Mutational analysis of a minibinder designed against dTTP/UTP pyrophosphatase

The target was dTTP/UTP pyrophosphatase from Gammaproteobacteria.

Target sequence: MTNALVLASASPRRLELLTQIGINAIVQPADIDESPRSGESGKALVKRLARSKCESVESEMPVLAADTVVVRGSRVYGKPMNQAHGVDMLLSLSRAEHTVITSVCVKSEEHIHVSTVESNVTFTHIDEHTANRYWNTGEPLGKAGSYAIQGLGAVFVERLKGSYSNVVGLPLFETAQLLSKVGLDCFAEKSCE

Starting binder sequence: MYQMTRSELRQFLAEFAEFRRNHPDVKLVLRDLGDNRYEALGYRLERGEWRPFMVIRFRLVED

Predicted complex (target, then binder):
């Protein structure tokens, strides 16, 4: 099969994004310790995790992994643990700019390639009532920063500087460049005719 | 083993259902492996045959 790779992520969002650019992903989630190290910046964390996930999956096909974090100031925003945590994240991001950082790792049998992409997102005001109503939709679960720009969370976003797909969870421009280095062409004809 | 809470599984299934609406040649089968272990199997229809493209094994844990 042409344009096939192993996606070392359970994220349906990353599967959708790869499908959008003509990649036939085989999904095989990585199972690694994703805990931050002491003093580790958000950027260092996602670079390490994307690489670790990618390295943890063995295949004769190319392997792609990614990791996403939200950062504002010194605070690193991962996935919310519960409602109180998720609401607190939203309130702390209210009326402010934050950075979404995604690191993508692609490996072949011989080489490993990493790209780390930052984008800036500006939120409108979010009060506690609104944050709780948004949490109750279920959308914040499993999302760095407790929101999804591709869903209902779009209503909080006043401005985006950078890559929309990066904020969703996989920067497609940079991903296509990495895929070309392992012989995958996003404009190739599909093998199933 | 990969782990999911019930809330996370529910959200995964909802997001995959959205994926399926855009890709009607895909289906998901969830199998109970016992001891709170499950397997999510994804298949894609190719030339009249369902071919596997996703296998996610996980343990269901408390929210």
């Amino acid at each position: 099969m042409t344009n096939a790779l192993v996606l070392a992520s359970a994220s349906p969002r990353r599967l959708e994004l790869l499908t959008q650019i003509g990649i036939n992903a085989i999904v095989q989630p990585a199972d690694i310790d994703e805990s931050p190290r002491s003093g580790e910046s958000g950027k260092a964390l996602v670079k390490r995790l994307a690489r670790s996930k990618c390295e943890s999956v063995e295949s004769e096909m190319p392997v792609l992994a990614a990791d996403t974090v939200v950062v504002r100031g010194s605070r690193v925003y991962g996935k919310p643990m519960n409602q109180a945590h998720g609401v607190d994240m939203l309130l702390s991001l209210s009326r402010a700019e934050h950075t979404v950082i995604t690191s993508v790792c692609v490996k072949s049998e011989e080489h490993i390639h990493v790209s780390t992409v930052e984008s800036n997102v500006t939120f409108t005001h979010i009060d506690e009532h609104t944050a709780n109503r948004y949490w109750n939709t279920g959308e914040p679960l499993g999302k760095a920063g407790s929101y999804a720009i591709q869903g209902l969370g779009a209503v909080f976003v006043e401005r985006l500087k950078g890559s929309y797909s990066n904020v969703v969870g996989l920067p497609l421009f940079e991903t296509a460049q990495l895929l070309s280095k392992v012989g995958l062409d996003c404009f190739a004809e599909k093998s199933c005719e | 083993m990969y782990q999911m809470t019930r809330s996370e599984l529910r959200q995964f299934l909802a997001e995959f259902a959205e994926f399926r609406r855009n890709h009607p040649d895909v289906k998901l089968v969830l199998r109970d492996l016992g001891d709170n272990r499950y397997e999510a199997l994804g298949y894609r229809l190719e030339r009249g045959e369902w071919r596997p493209f996703m296998v996610i094994r996980f343990r269901l844990v408390e929210d």

All structures and binding outcomes described here were predicted by computation, and none was measured.

In the first round, Y2I/K27R/R47N presumably made the binder superior to the starting design in binding the target. In the binder's N-terminal loop, Tyr2 had rested against target Ala10 and Pro29 and made a backbone hydrogen bond to Asp31, whereas Ile2 lay against Pro29 and Asp31. Binder position 27, in the first strand, had no persistent contact as either lysine or arginine. In another binder loop, Asn47 settled against target Glu193, which Arg47 had only grazed. No single mutation could be credited, and all three were carried forward as the reference, the design against which the next variants were compared.

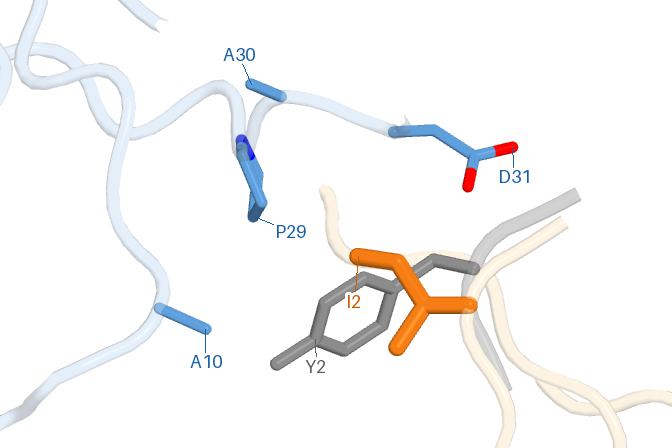
Y2I beside target Ala10, Pro29, Ala30 and Asp31, with the old side chain in gray, the new one in orange and target residues in blue. The close-ups each come from a single predicted structure, whose polar contacts are dashed; some don't hold up in repeat predictions, and the text doesn't count them.

The interaction made by the F53Y variant in the second round was predicted to lose a great deal of strength against the reference. Phe53, in the binder's third strand, had lain against target Leu15 and Val27 while its backbone hydrogen-bonded to that of Val27. With tyrosine, the binder could not be placed reliably. The added hydroxyl may have been poorly accommodated among these nonpolar side chains.

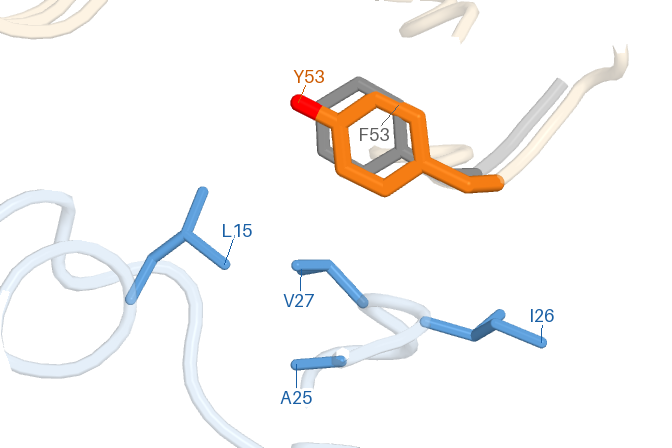
F53Y beside target Leu15, Ala25, Ile26 and Val27.

For E15F, in the third round, the predicted binding outlook was strongly negative. From the binder's first helix, Glu15 had contacted target Pro12 and formed salt bridges with Arg13 and Lys143. The variant yielded no dependable complex, plausibly because phenylalanine offered these basic residues no complementary charge.

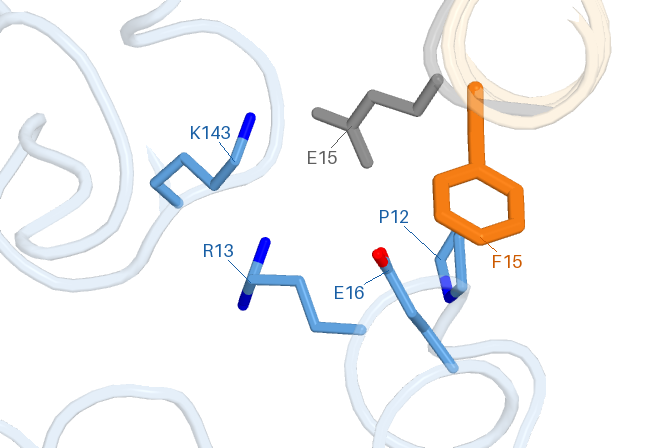
E15F beside target Pro12, Arg13, Glu16 and Lys143.

Versus the reference, the fourth round's F19P/R44K/V55I variant was probably a far weaker binder. Binder Phe19 had leaned on target Leu15 and Glu16, Arg44 in the second strand had brushed Ala25, and Val55 in the third had paired its backbone with Val27. The variant's position on the target was uncertain. Proline was a reasonable suspect, since it removes the aromatic ring and tends to disrupt a helix such as the one holding Phe19, but its effect was not isolated.

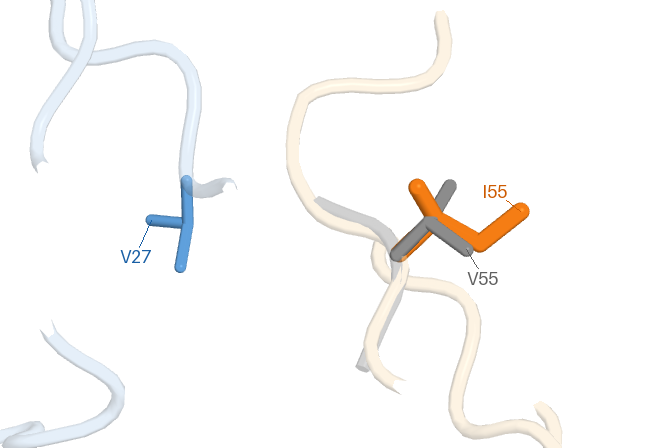
V55I beside target Val27, with the variant laid onto the earlier design's pose.

In the fifth round, F19R presumably left the binder far inferior to the reference in binding. The contacts of Phe19 with target Leu15 and Glu16 gave way to no credible binding arrangement. Arginine suits helices and might in principle have paired with Glu16, so the result suggested that the nonpolar ring itself mattered.

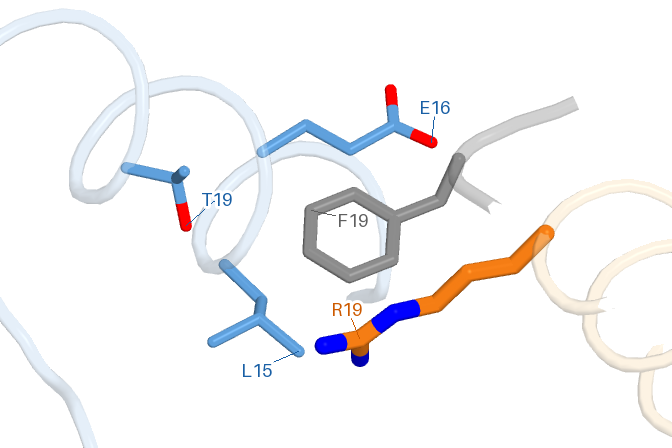
F19R beside target Leu15, Glu16 and Thr19.

The interaction made by the F12M variant in the sixth round was expected to keep about the strength of the reference. Phe12, in the binder's first helix, had rested on target Pro12, whereas Met12 only skimmed Ala10 and Pro12. Binder Phe16, a helical turn away, now pressed against Pro12 and may have compensated. Phe12 was retained.

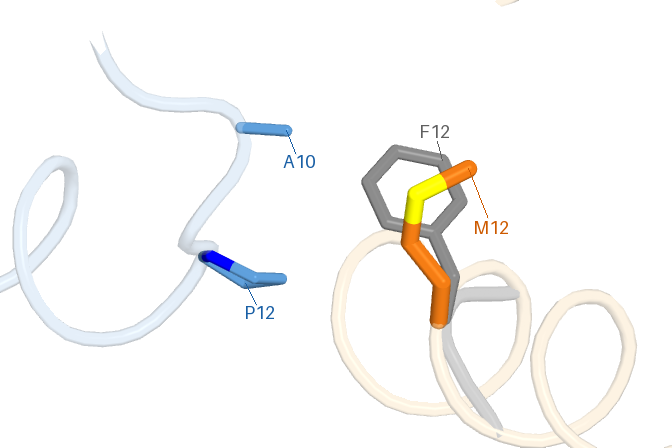
F12M beside target Ala10 and Pro12.

The seventh round introduced F12I/F16Y/F53L, for which the computed binding outlook was strongly negative. In the reference, binder Phe12 covered target Pro12, Phe16 lightly touched Pro12 and Leu15, and Phe53 met Leu15 and Val27. No trustworthy pose emerged for the variant. Losing two rings and adding a hydroxyl to another may have spoiled the fit to this nonpolar surface, although the contributions could not be separated.

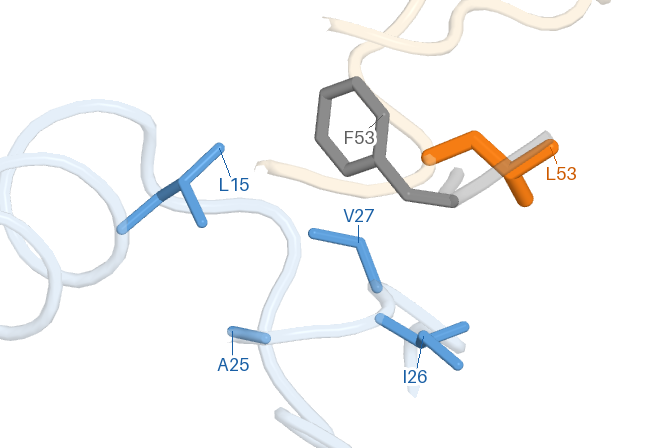
F53L beside target Leu15, Ala25, Ile26 and Val27.

Compared with the reference, the I2V variant of the eighth round was probably the weaker binder. Binder Ile2 had sat against target Pro29 and Asp31, but Val2 made only glancing contact with Ala30 and Asp31. Valine is one carbon smaller and apparently lacked the reach to engage the proline ring.

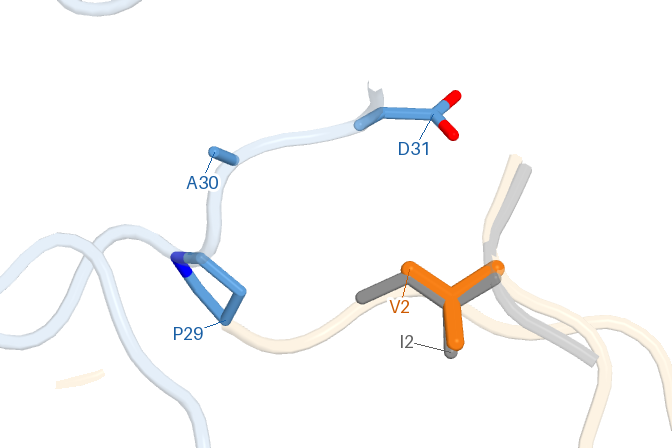
I2V beside target Pro29, Ala30 and Asp31.

In the ninth round, M1F/I2L/E15M presumably made binding far poorer than in the reference. Binder Met1 had supplied a backbone hydrogen bond to target Asp31, Ile2 the contact with Pro29, and Glu15 the salt bridges to Arg13 and Lys143. The variant could not be docked with confidence. As with E15F, the acidic group was gone, which may have been enough, though the N-terminal mutations could also have contributed.

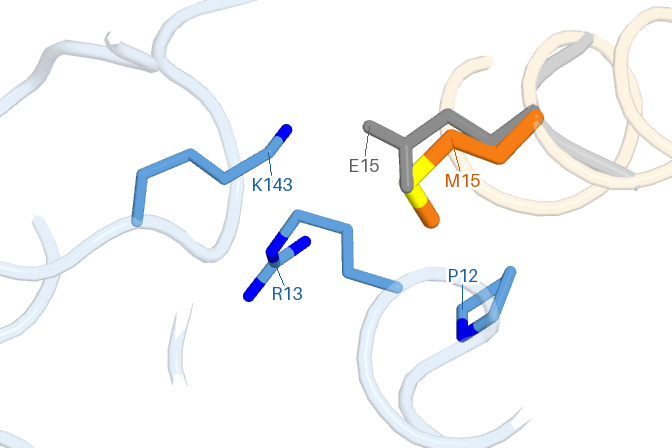
E15M beside target Pro12, Arg13 and Lys143, with the variant laid onto the earlier design's pose.

The interaction made by the N47Q variant in the tenth round was predicted to be about as strong as that of the reference. Binder Asn47 had touched Glu193, the target's last residue, while the longer Gln47 found no lasting partner. This loop contact therefore seemed to contribute little. Asn47 stayed in place.

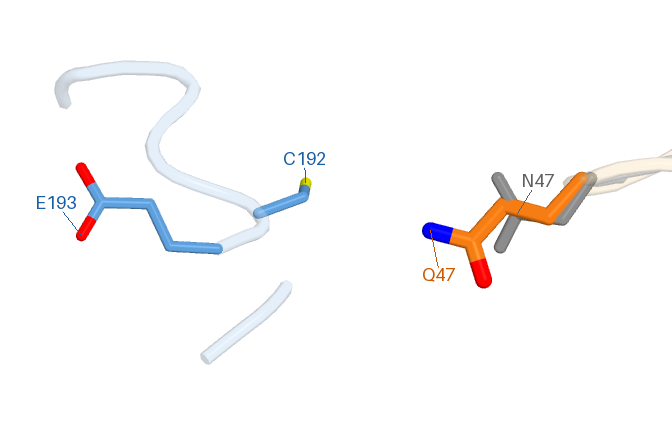
N47Q beside target Cys192 and Glu193.

For H23Y, in the eleventh round, the binding outlook was likely positive. His23, in the loop after the binder's first helix, had hydrogen-bonded to target Glu16 and contacted Thr19. Tyr23 gave up that bond and lay against both residues. Elsewhere, binder Asn22 took over hydrogen bonding to Glu16, Phe19 reached target Thr19, and Arg44 hydrogen-bonded to the backbone of Ala25. The larger ring seemingly covered the target helix better while letting other residues settle. This variant became the reference.

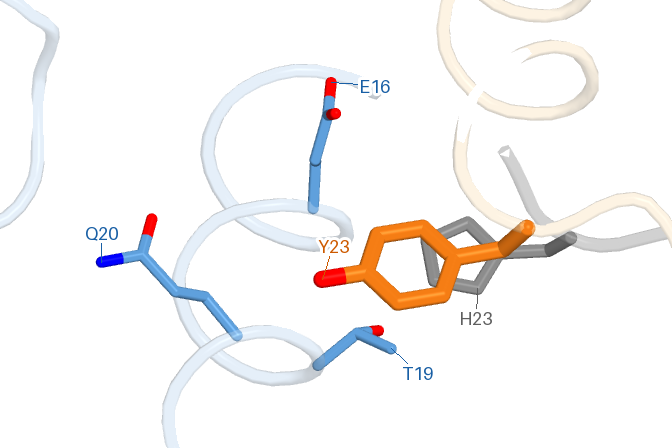
H23Y beside target Glu16, Thr19 and Gln20.

Versus this reference, the twelfth round's F12W variant was probably the stronger binder. Binder Trp12 preserved the contact of Phe12 with target Pro12 and added a hydrogen bond to the backbone of Ala10, while binder Gln11 gained contact with Gly138. The indole offers both a broad face for the proline and an NH donor that phenylalanine and methionine lack, which could explain the gain. F12W was carried into the reference.

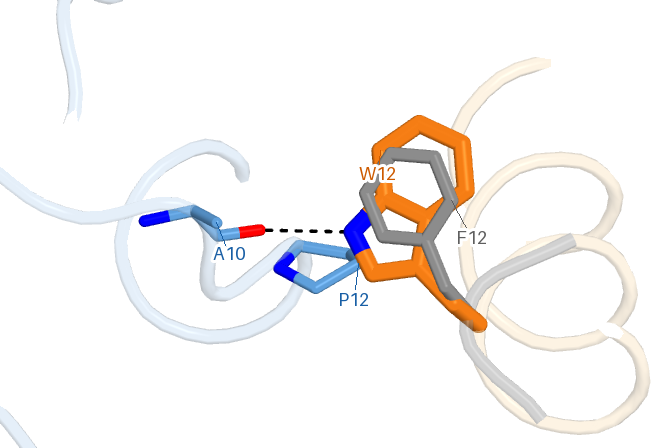
F12W beside target Ala10 and Pro12.

The thirteenth round applied F53Y to the updated reference, and the mutation presumably made the binder inferior to it in binding. This time a complex was resolved, perhaps because Trp12 and Tyr23 helped hold it together. Binder Tyr53 kept the backbone hydrogen bonding and the contact with target Val27 but lost the contact that Phe53 had made with Leu15. This again suggested that the hydroxyl fitted the nonpolar site poorly.

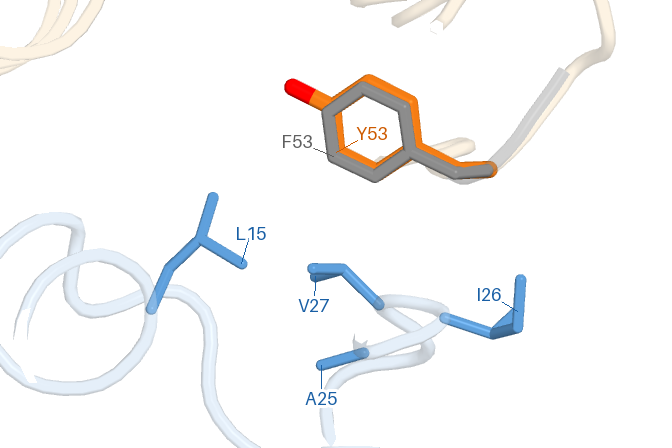
F53Y beside target Leu15, Ala25, Ile26 and Val27.

The interaction made by the R44L variant in the fourteenth round was predicted to lose strength against the reference. Binder Arg44 had run along target Asn24 and hydrogen-bonded to the backbone of Ala25, whereas Leu44, shorter and without a side-chain donor, held no stable contact. Binder Tyr23 also lost touch with target Glu16. Binder Val55 regained backbone pairing with target Val27, but this evidently did not make up the difference.

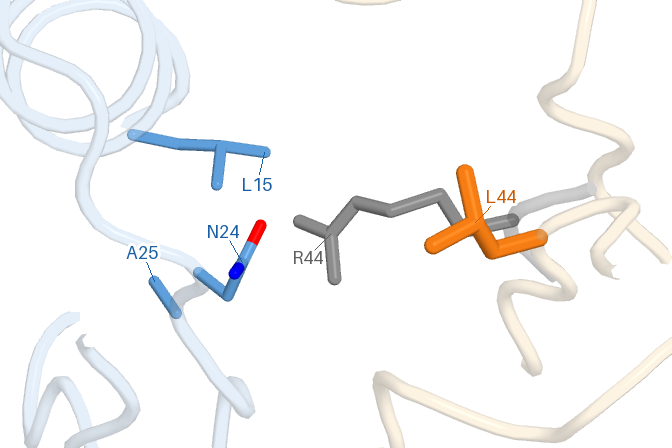
R44L beside target Leu15, Asn24 and Ala25.

For M1N, in the fifteenth round, the binding outlook was likely neutral. The backbone hydrogen bond from binder Met1 to target Asp31 faded to a slight touch with Asn1, while binder Glu8 gained contact with target Leu141. Either these changes offset each other or the terminal bond counted for little. Met1 was retained.

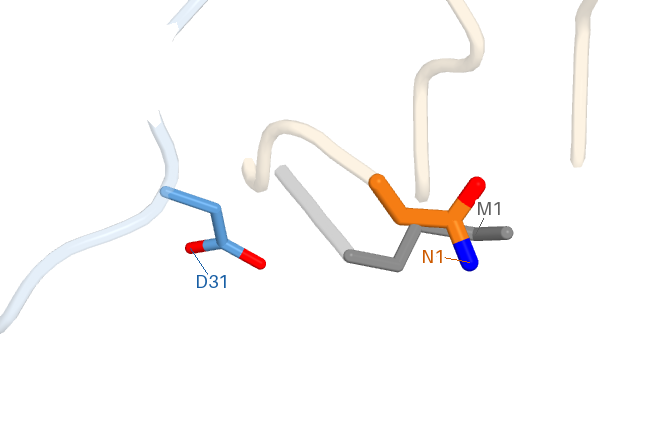
M1N beside target Asp31.

The best design overall was thus the reference established in the twelfth round, carrying Y2I/F12W/H23Y/K27R/R47N. It was predicted to bind far better than the starting design, and its interface was modelled with confidence.

Final binder sequence: MIQMTRSELRQWLAEFAEFRRNYPDVRLVLRDLGDNRYEALGYRLENGEWRPFMVIRFRLVED

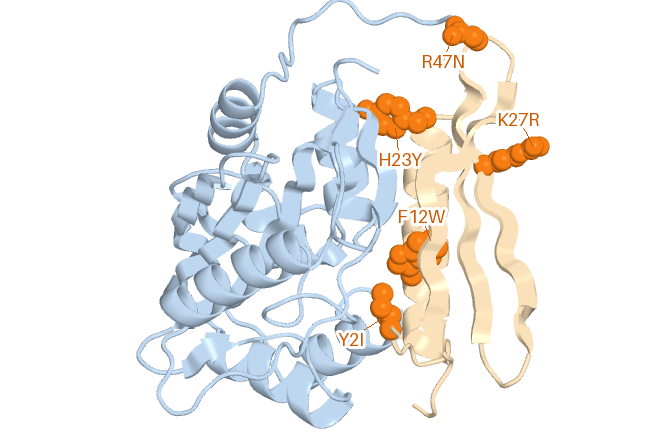
The whole final complex, with the target in pale blue, the binder in pale orange and the side chains that differ from the start as orange spheres.

Taken together, the predictions favored a binder that laid aromatic side chains along the target helix: tryptophan at binder position 12, covering Pro12 and hydrogen-bonding to the Ala10 backbone, phenylalanine at 19 against Leu15, Glu16 and Thr19, and tyrosine at 23 against Glu16 and Thr19. They also favored glutamate at binder position 15, opposite target Arg13 and Lys143. Along the target strand, they preferred phenylalanine at binder position 53, contacting Leu15 and pairing with Val27, and arginine at 44, reaching the Ala25 backbone. Isoleucine at binder position 2 suited target Pro29. Binder Met54 and Ile56 added nonpolar contact around target Val27 but were never varied, and positions 1 and 47 each tolerated the further substitution tried there alone. The predictions argued against removing the charge at binder position 15, replacing the ring at 19, adding a hydroxyl at 53, shortening the side chain at 2, or exchanging the donor at 44 for a purely nonpolar residue.